User: A phenylalanine on one target helix sits at the heart of this site, with the first helix of a 72-residue minibinder lying across it. The target is the phage gp6-like head-tail connector protein from Sphingobium.

Target sequence: MAALVDLDEMKIQLRMLSGDFDAEINTWITTAHARIVRHIKATDEAIAEMSEIDRAALKVAEILAVKALFEGDKDAPMTGAVLTVLHDFRDPSMA

Starting binder: SRRLSREDARWLRRILRLYRRLPRGSKDGGKALLSALEALPSSRSREDARRRIEAATTREERIRAFEDFIRQ

A model of the two together, with the target as the first chain:
Amino acid sequence: MAALVDLDEMKIQLRMLSGDFDAEINTWITTAHARIVRHIKATDEAIAEMSEIDRAALKVAEILAVKALFEGDKDAPMTGAVLTVLHDFRDPSMA
Amino acid sequence: SRRLSREDARWLRRILRLYRRLPRGSKDGGKALLSALEALPSSRSREDARRRIEAATTREERIRAFEDFIRQ
């Protein structure tokens, strides 16, 4: 289960300089990745075979989902912003 | 200006909420609050908050110092 954003990058996005919250941020990353792959019905193997451009878009969705979890958004992790990014991936078998 | 933006105050409140959830037996959690202050522009009020947190001997004192900073 390999998320697309790593801890250090996510800490920069959240302005989290200390390591005191690393475990919680890692949990949010794992949660965001699991929810995104479930939403687009992709396996880890399918994601690994995507273009770098497509994986970068999924990574943006992961970052947005983790930010929503951090902010306590009631729709987190699958907010409207996340779903907008994922729109083009809604059914990857129909590409 | 010396006042916190609405965005920075919201971010600091989220940091404080996470800090409150840290185990009481963990290593000095004041580091997390000090790190959050370092992410903000330098100001006299930021320096005063940092000194209060560094001088604090209890978790409750650190929380109060951080809350007072957010509210100004």
């Amino acid at each position: 289960m390999a998320a697309l954003v790593d801890l250090d990058e996510m800490k920069i996005q959240l302005r989290m300089l200390s390591g005191d919250f690393d475990a919680e941020i890692n949990t949010w990353i794992t949660t965001a990745h699991a929810r995104i792959v479930r939403h687009i019905k992709a396996t880890d193997e399918a994601i690994a075979e995507m273009s770098e451009i497509d994986r970068a878009a999924l990574k943006v969705a992961e970052i947005l989902a983790v930010k929503a979890l951090f902010e306590g958004d009631k729709d987190a992790p699958m907010t409207g912003a996340v779903l907008t990014v994922l729109h083009d991936f809604r059914d990857p078998s129909m590409a | 200006s010396r006042r916190l933006s609405r965005e920075d105050a919201r971010w600091l409140r989220r940091i404080l909420r996470l800090y409150r959830r840290l185990p009481r037996g963990s290593k000095d959690g004041g580091k997390a609050l000090l790190s959050a202050l370092e992410a903000l522009p330098s100001s006299r009020s930021r320096e005063d908050a940092r000194r209060r947190i560094e001088a604090a001997t209890t978790r409750e004192e650190r929380i109060r110092a951080f809350e007072d900073f957010i509210r100004q």

How do they meet?

Advisor: That phenylalanine, F70, forms a hydrophobic patch with target M16, F21 and W28, bordered by charged R15, D20, E24 and E71. Every structure here is predicted, and every binding outcome is inferred from those structures, never measured. Each trial modifies the best design so far, called the reference.

User: Binder I15 rests against target M16 and F70. What does I15A do?

Advisor: It is predicted to diminish binding sharply, and no reliable pose emerges. Alanine probably leaves a gap over the hydrophobic patch.

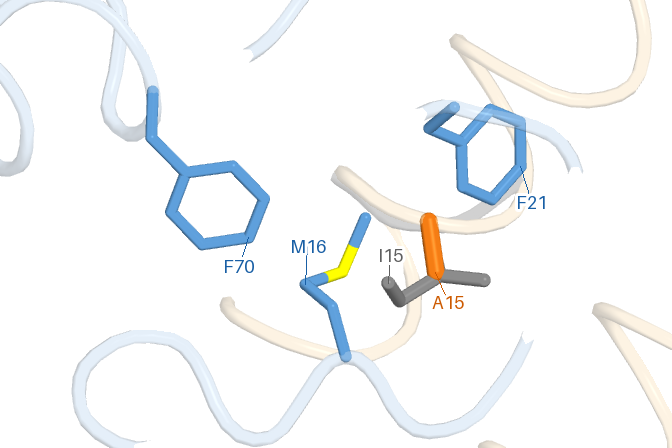
I15A overlaid on the earlier pose, with the old side chain gray, the new one orange, and target M16, F21 and F70 blue. Only one of the repeated predictions is pictured each time, with dashes for its possible hydrogen bonds; some don't hold up in repeat predictions, and the text doesn't count them.

User: Binder R14 lies against target F70 and E71. How about R14N?

Advisor: This substitution outperforms in silico and becomes the reference. N14 keeps the F70 contact, while binder R17 gains a hydrogen bond to the F70 backbone. The shorter side chain may give R17 room to approach.

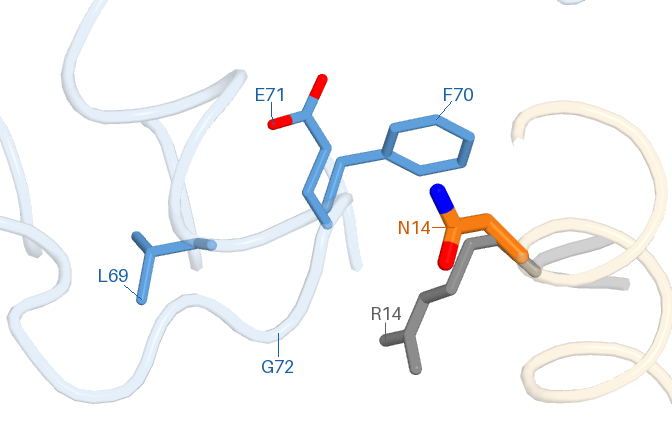
R14N beside target F70 and E71.

User: Binder L18 touches target F21, W28 and F70, and binder L22 touches F21. What about L18Y with L22M?

Advisor: The pair is predicted to destabilize the complex. Y18 adds contact with target E24 and hydrogen bonds to the L69 and F70 backbones, and M22 reaches target D20, but binder A32 loses its backbone hydrogen bond to D20. The bulkier ring may shift the fit, though neither substitution is isolated.

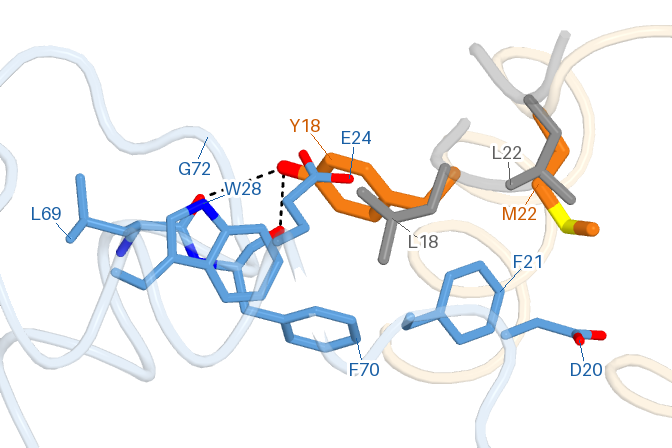
L18Y and L22M near target D20, F21, W28 and F70.

User: Binder W11 covers target R15 and F70 and hydrogen-bonds to the backbone of target L14. What happens with W11Q?

Advisor: It underperforms badly in silico, without a dependable pose. Glutamine can donate a hydrogen bond, but probably cannot replace the broad indole surface.

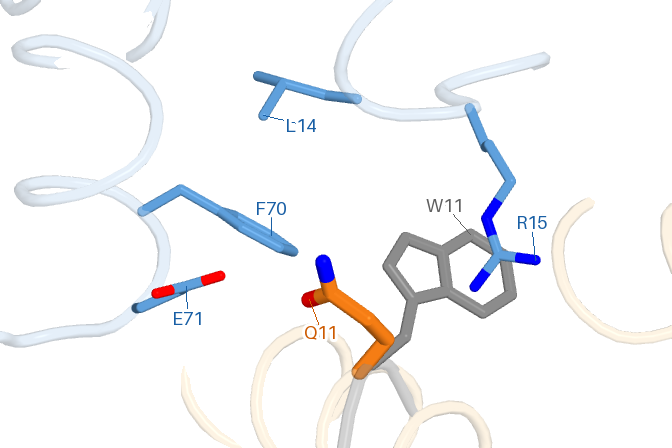
W11Q overlaid on the earlier pose, near target L14, R15 and F70.

User: And I15L, at the binder position touching target M16 and F70?

Advisor: It is predicted to diminish binding. L15 meets target F21 instead, and binder N14 picks up target E71. Since the size is unchanged, isoleucine's branching probably fits better.

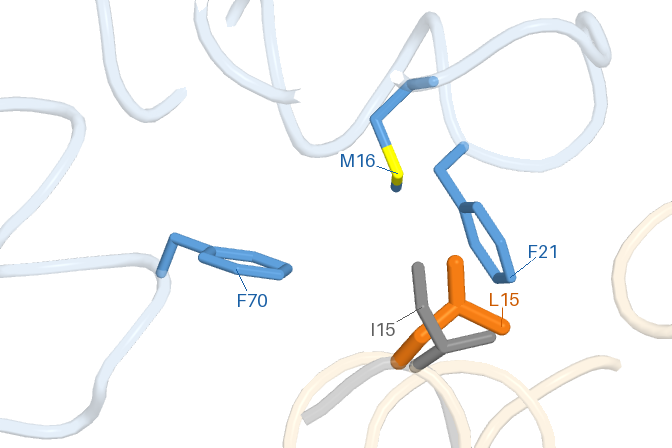
I15L among target M16, F21 and F70.

User: Binder R21 forms a salt bridge with target E24, while binder W11 and L18 sit on the aromatic patch. What of W11D, L18I and R21N together?

Advisor: They are predicted to destabilize the complex severely, leaving no trustworthy pose. Losing tryptophan could suffice, judging by W11Q, but the effects cannot be separated.

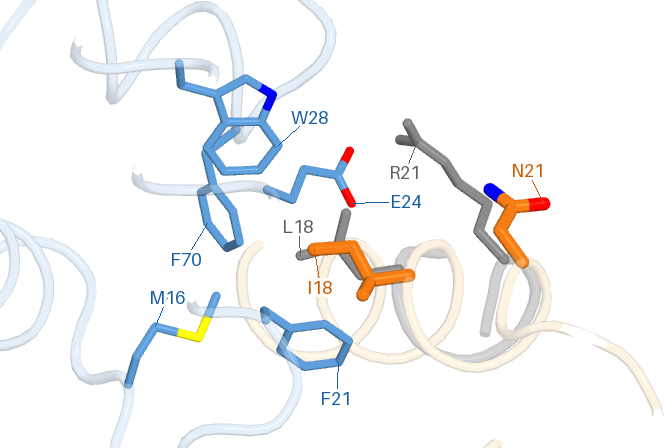
L18I and R21N overlaid on the earlier pose, near target F21, E24 and W28.

User: Binder L22, in a loop, touches target F21, and K31, on the binder's second helix, grazes target D20. How do L22R and K31R fare?

Advisor: Together they are predicted to boost binding, and both enter the reference. R22 lies along target D20 and F21 and hydrogen-bonds to the D20 backbone, while R31 forms a salt bridge with D20. These gains apparently outweigh the lost bridge between binder R21 and target E24.

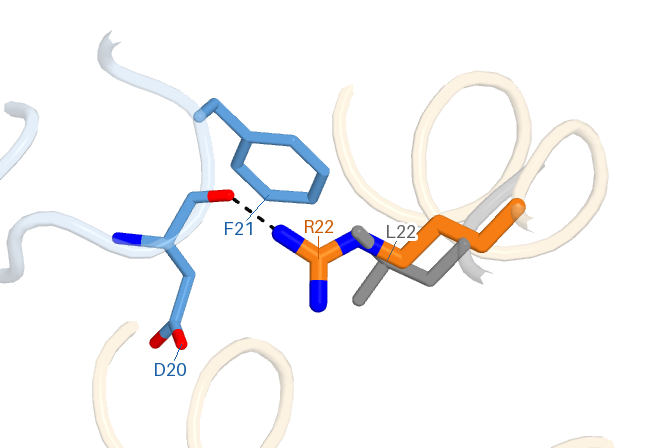
L22R beside target D20 and F21.

User: What if W11R replaces the ring on target R15 and F70, while R31K replaces the arginine paired with target D20?

Advisor: That variant underperforms in silico. R11 keeps the packing and hydrogen-bonds to the target L14 and R15 backbones, but brings its positive charge close to R15. K31 scarcely reaches D20. Repulsion, the lost bridge or both could be responsible.

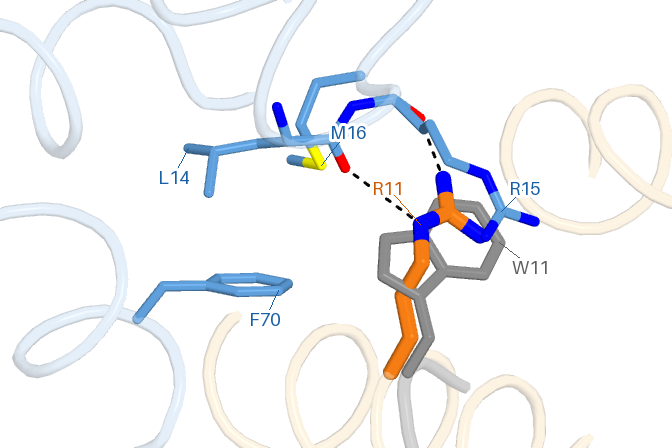
W11R near target L14, R15 and F70.

User: Binder A39 only brushes target R15. What does A39Q do?

Advisor: It is predicted to stabilize the complex and is carried forward. Q39 rests on target L17 and hydrogen-bonds to the R15 and L17 backbones, so its longer, polar side chain seems to secure this target loop. Binder S35 also gains a hydrogen bond to target D20, and binder R17 meets target E71.

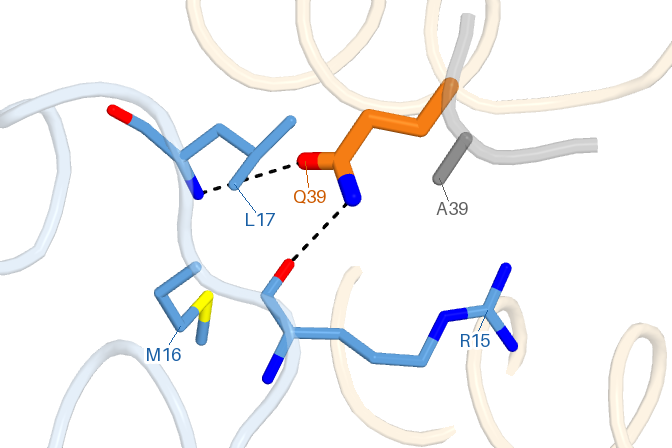
A39Q beside target R15, M16 and L17.

User: Binder A32 sits against target D20 and F21, whereas binder R2 and D48 make no lasting target contact. What about R2P, A32P and D48E?

Advisor: The trio outperforms in silico, giving a new reference. P32 keeps the same partners, and binder R31 loses its bridge to D20, so the contacts do not explain the gain. Proline might stiffen the binder, but no single substitution can take the credit.

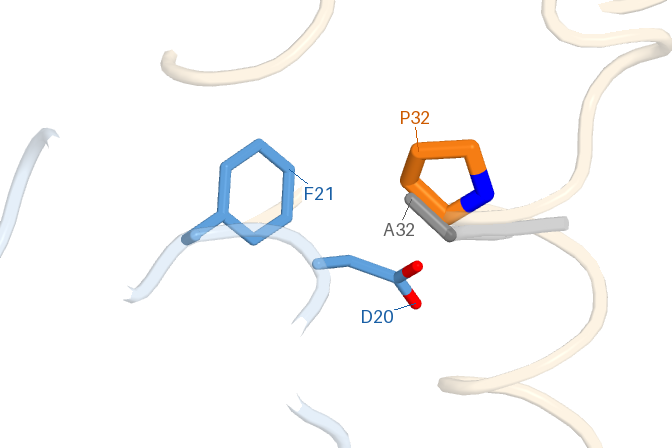
A32P against target D20 and F21.

User: Binder S35 hydrogen-bonds to target D20. How does S35E compare?

Advisor: It is predicted to diminish binding greatly. E35 contacts target S18 and bonds to its backbone instead. Binder R22 and R31 gain bridges to D20, but binder I15 loses target F21, R22 loses its bridge to target E24, and binder Q39 loses its bond to target L17. A larger, negative side chain near D20 may disturb the wider interface.

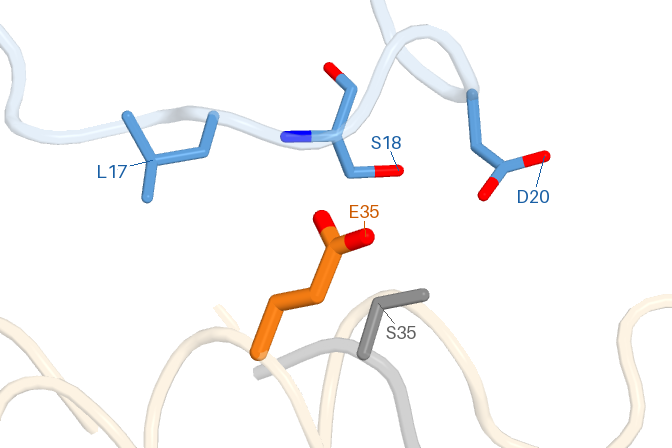
S35E near target L17, S18 and D20.

User: Binder I15 now touches target M16, F21 and F70; binder L18 touches target F21, E24 and W28; binder R31 skims target D20. What do I15L, L18F and R31K give?

Advisor: This combination is predicted to destabilize the complex. L15 and F18 keep those partners, K31 bridges to D20, and binder Y19 reaches F21. The contacts offer no clear explanation.

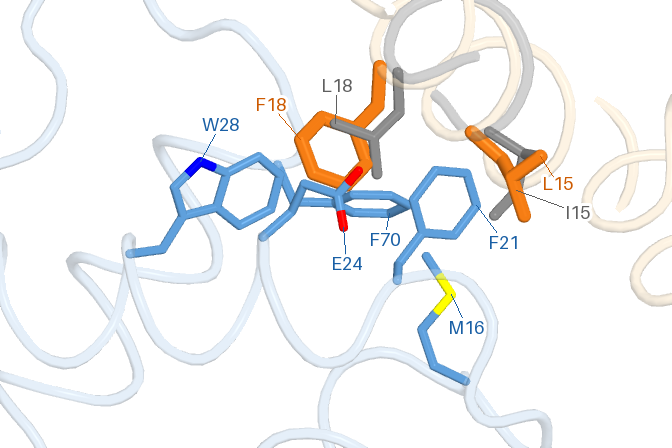
I15L and L18F among target M16, F21, W28 and F70.

User: Binder Q39 holds the backbone of target R15 and L17. What about Q39H?

Advisor: In silico, it underperforms. Histidine keeps the same contacts, and binder R10 and R31 gain bridges to target E71 and D20, respectively. The cause is unclear, though a rigid ring may fit less comfortably than a flexible amide.

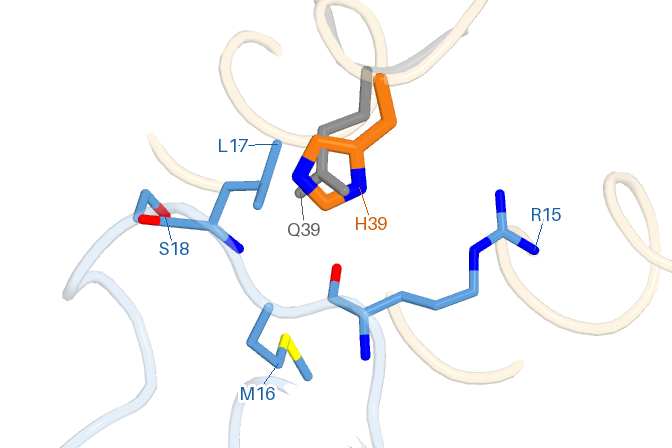
Q39H beside target R15 and L17.

User: Binder D8 forms a salt bridge with target R15, and binder R17 hydrogen-bonds to the target F70 and E71 backbones. What follows from D8Q with R17K?

Advisor: They are predicted to diminish binding. Q8 has no stable partner, K17 only grazes target E71 and G72, and binder W11 slips off R15. Both aspartate's charge and arginine's hydrogen-bonding reach may matter, although this trial cannot separate them.

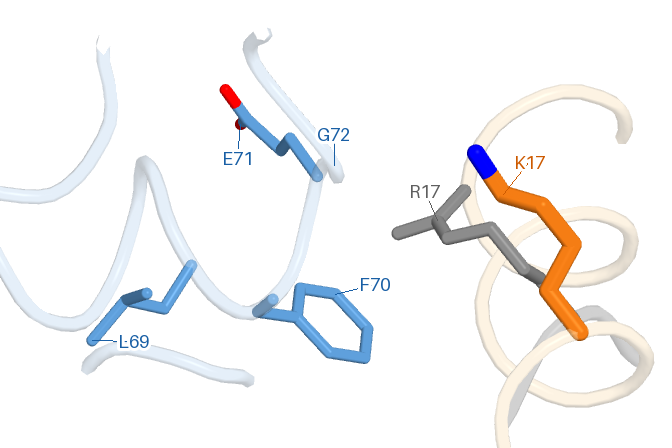
R17K near target F70, E71 and G72.

User: And L18F alone, where leucine meets target F21, E24 and W28?

Advisor: It underperforms the reference in silico. F18 retains those partners and binder Y19 gains F21, so no lost contact explains it. As with tyrosine, a ring may be too bulky here.

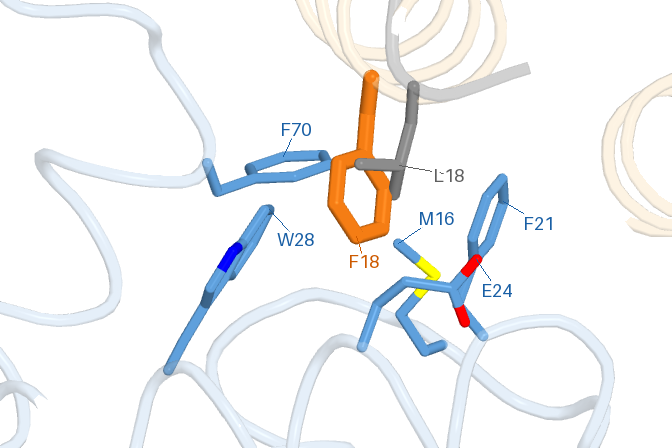
L18F among target F21, E24 and W28.

User: Binder N14 touches target F70, binder L18 meets target F21, E24 and W28, and binder R31 skims target D20. How about N14L, L18F and R31V?

Advisor: They are predicted to destabilize the complex drastically, and no convincing pose remains. The drop exceeds that of L18F alone, suggesting that N14L, R31V or both add to the harm.

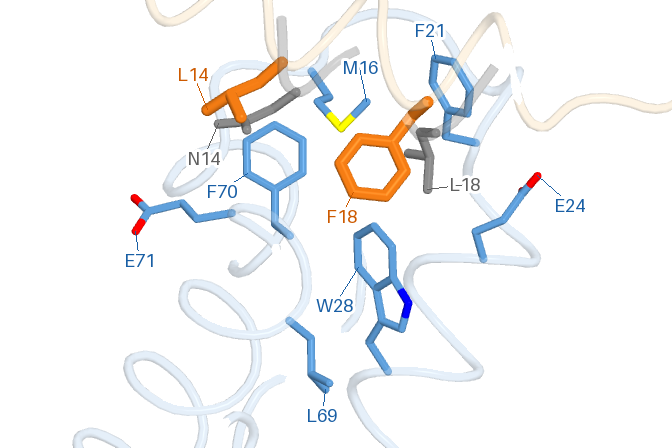
N14L and L18F overlaid on the earlier pose, near target F21, W28 and F70.

User: Binder P32 nestles against target D20 and F21. What does P32K do?

Advisor: It underperforms by a wide margin in silico. K32 keeps that packing, bonds to the D20 backbone and bridges to target E24, while binder R22 loses those same polar links and its F21 contact. Lysine appears to displace R22.

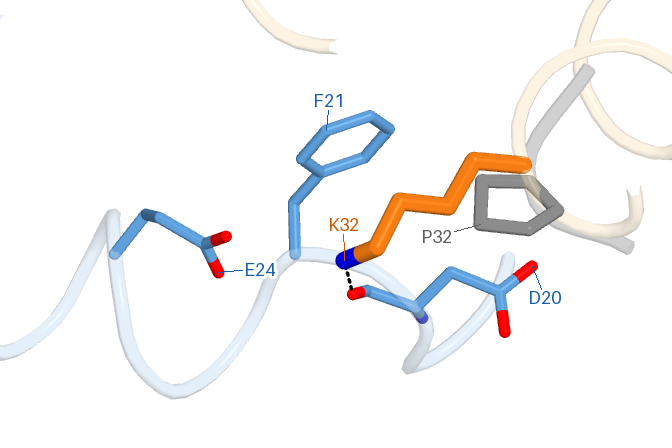
P32K near target D20, F21 and E24.

User: Which design comes out best overall?

Advisor: The reference carrying R2P, R14N, L22R, K31R, A32P, A39Q and D48E. It far outperforms the starting binder in silico, with a confidently predicted interface.

Its sequence: SPRLSREDARWLRNILRLYRRRPRGSKDGGRPLLSALEQLPSSRSREEARRRIEAATTREERIRAFEDFIRQ

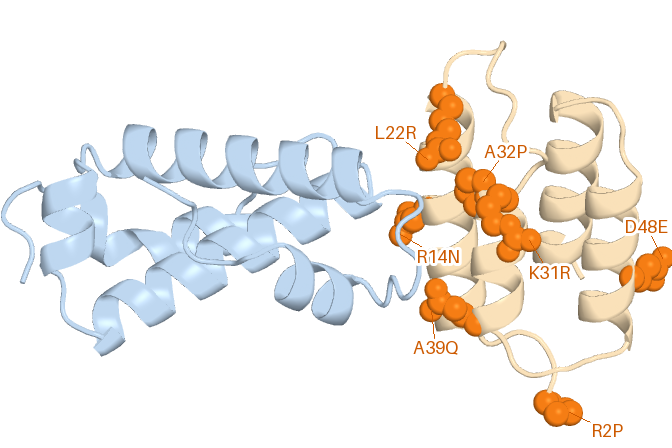
The whole final complex, with the target pale blue, the binder pale orange and the substituted side chains as orange spheres.

User: What does this target want from a binder?

Advisor: The predictions favor a closely fitted hydrophobic core on the binder's first helix: tryptophan at 11 over target R15 and F70, isoleucine at 15 against target M16, F21 and F70, and leucine at 18 against target F21 and W28.

Around that core, they favor polar side chains that reach the target backbone: binder R17 to F70 and E71, binder R22 to D20, and binder Q39 to R15 and L17. Binder D8 and R22 complement the charges of target R15 and E24, while compact residues suit binder positions 14, 32 and 35, here asparagine, proline and serine.

They disfavor replacing binder W11, shrinking or reshaping I15, rings at 18 or 39, lysine at 32 and glutamate at 35. Several variants gain salt bridges yet underperform in silico, so a new contact is best judged alongside whatever it displaces.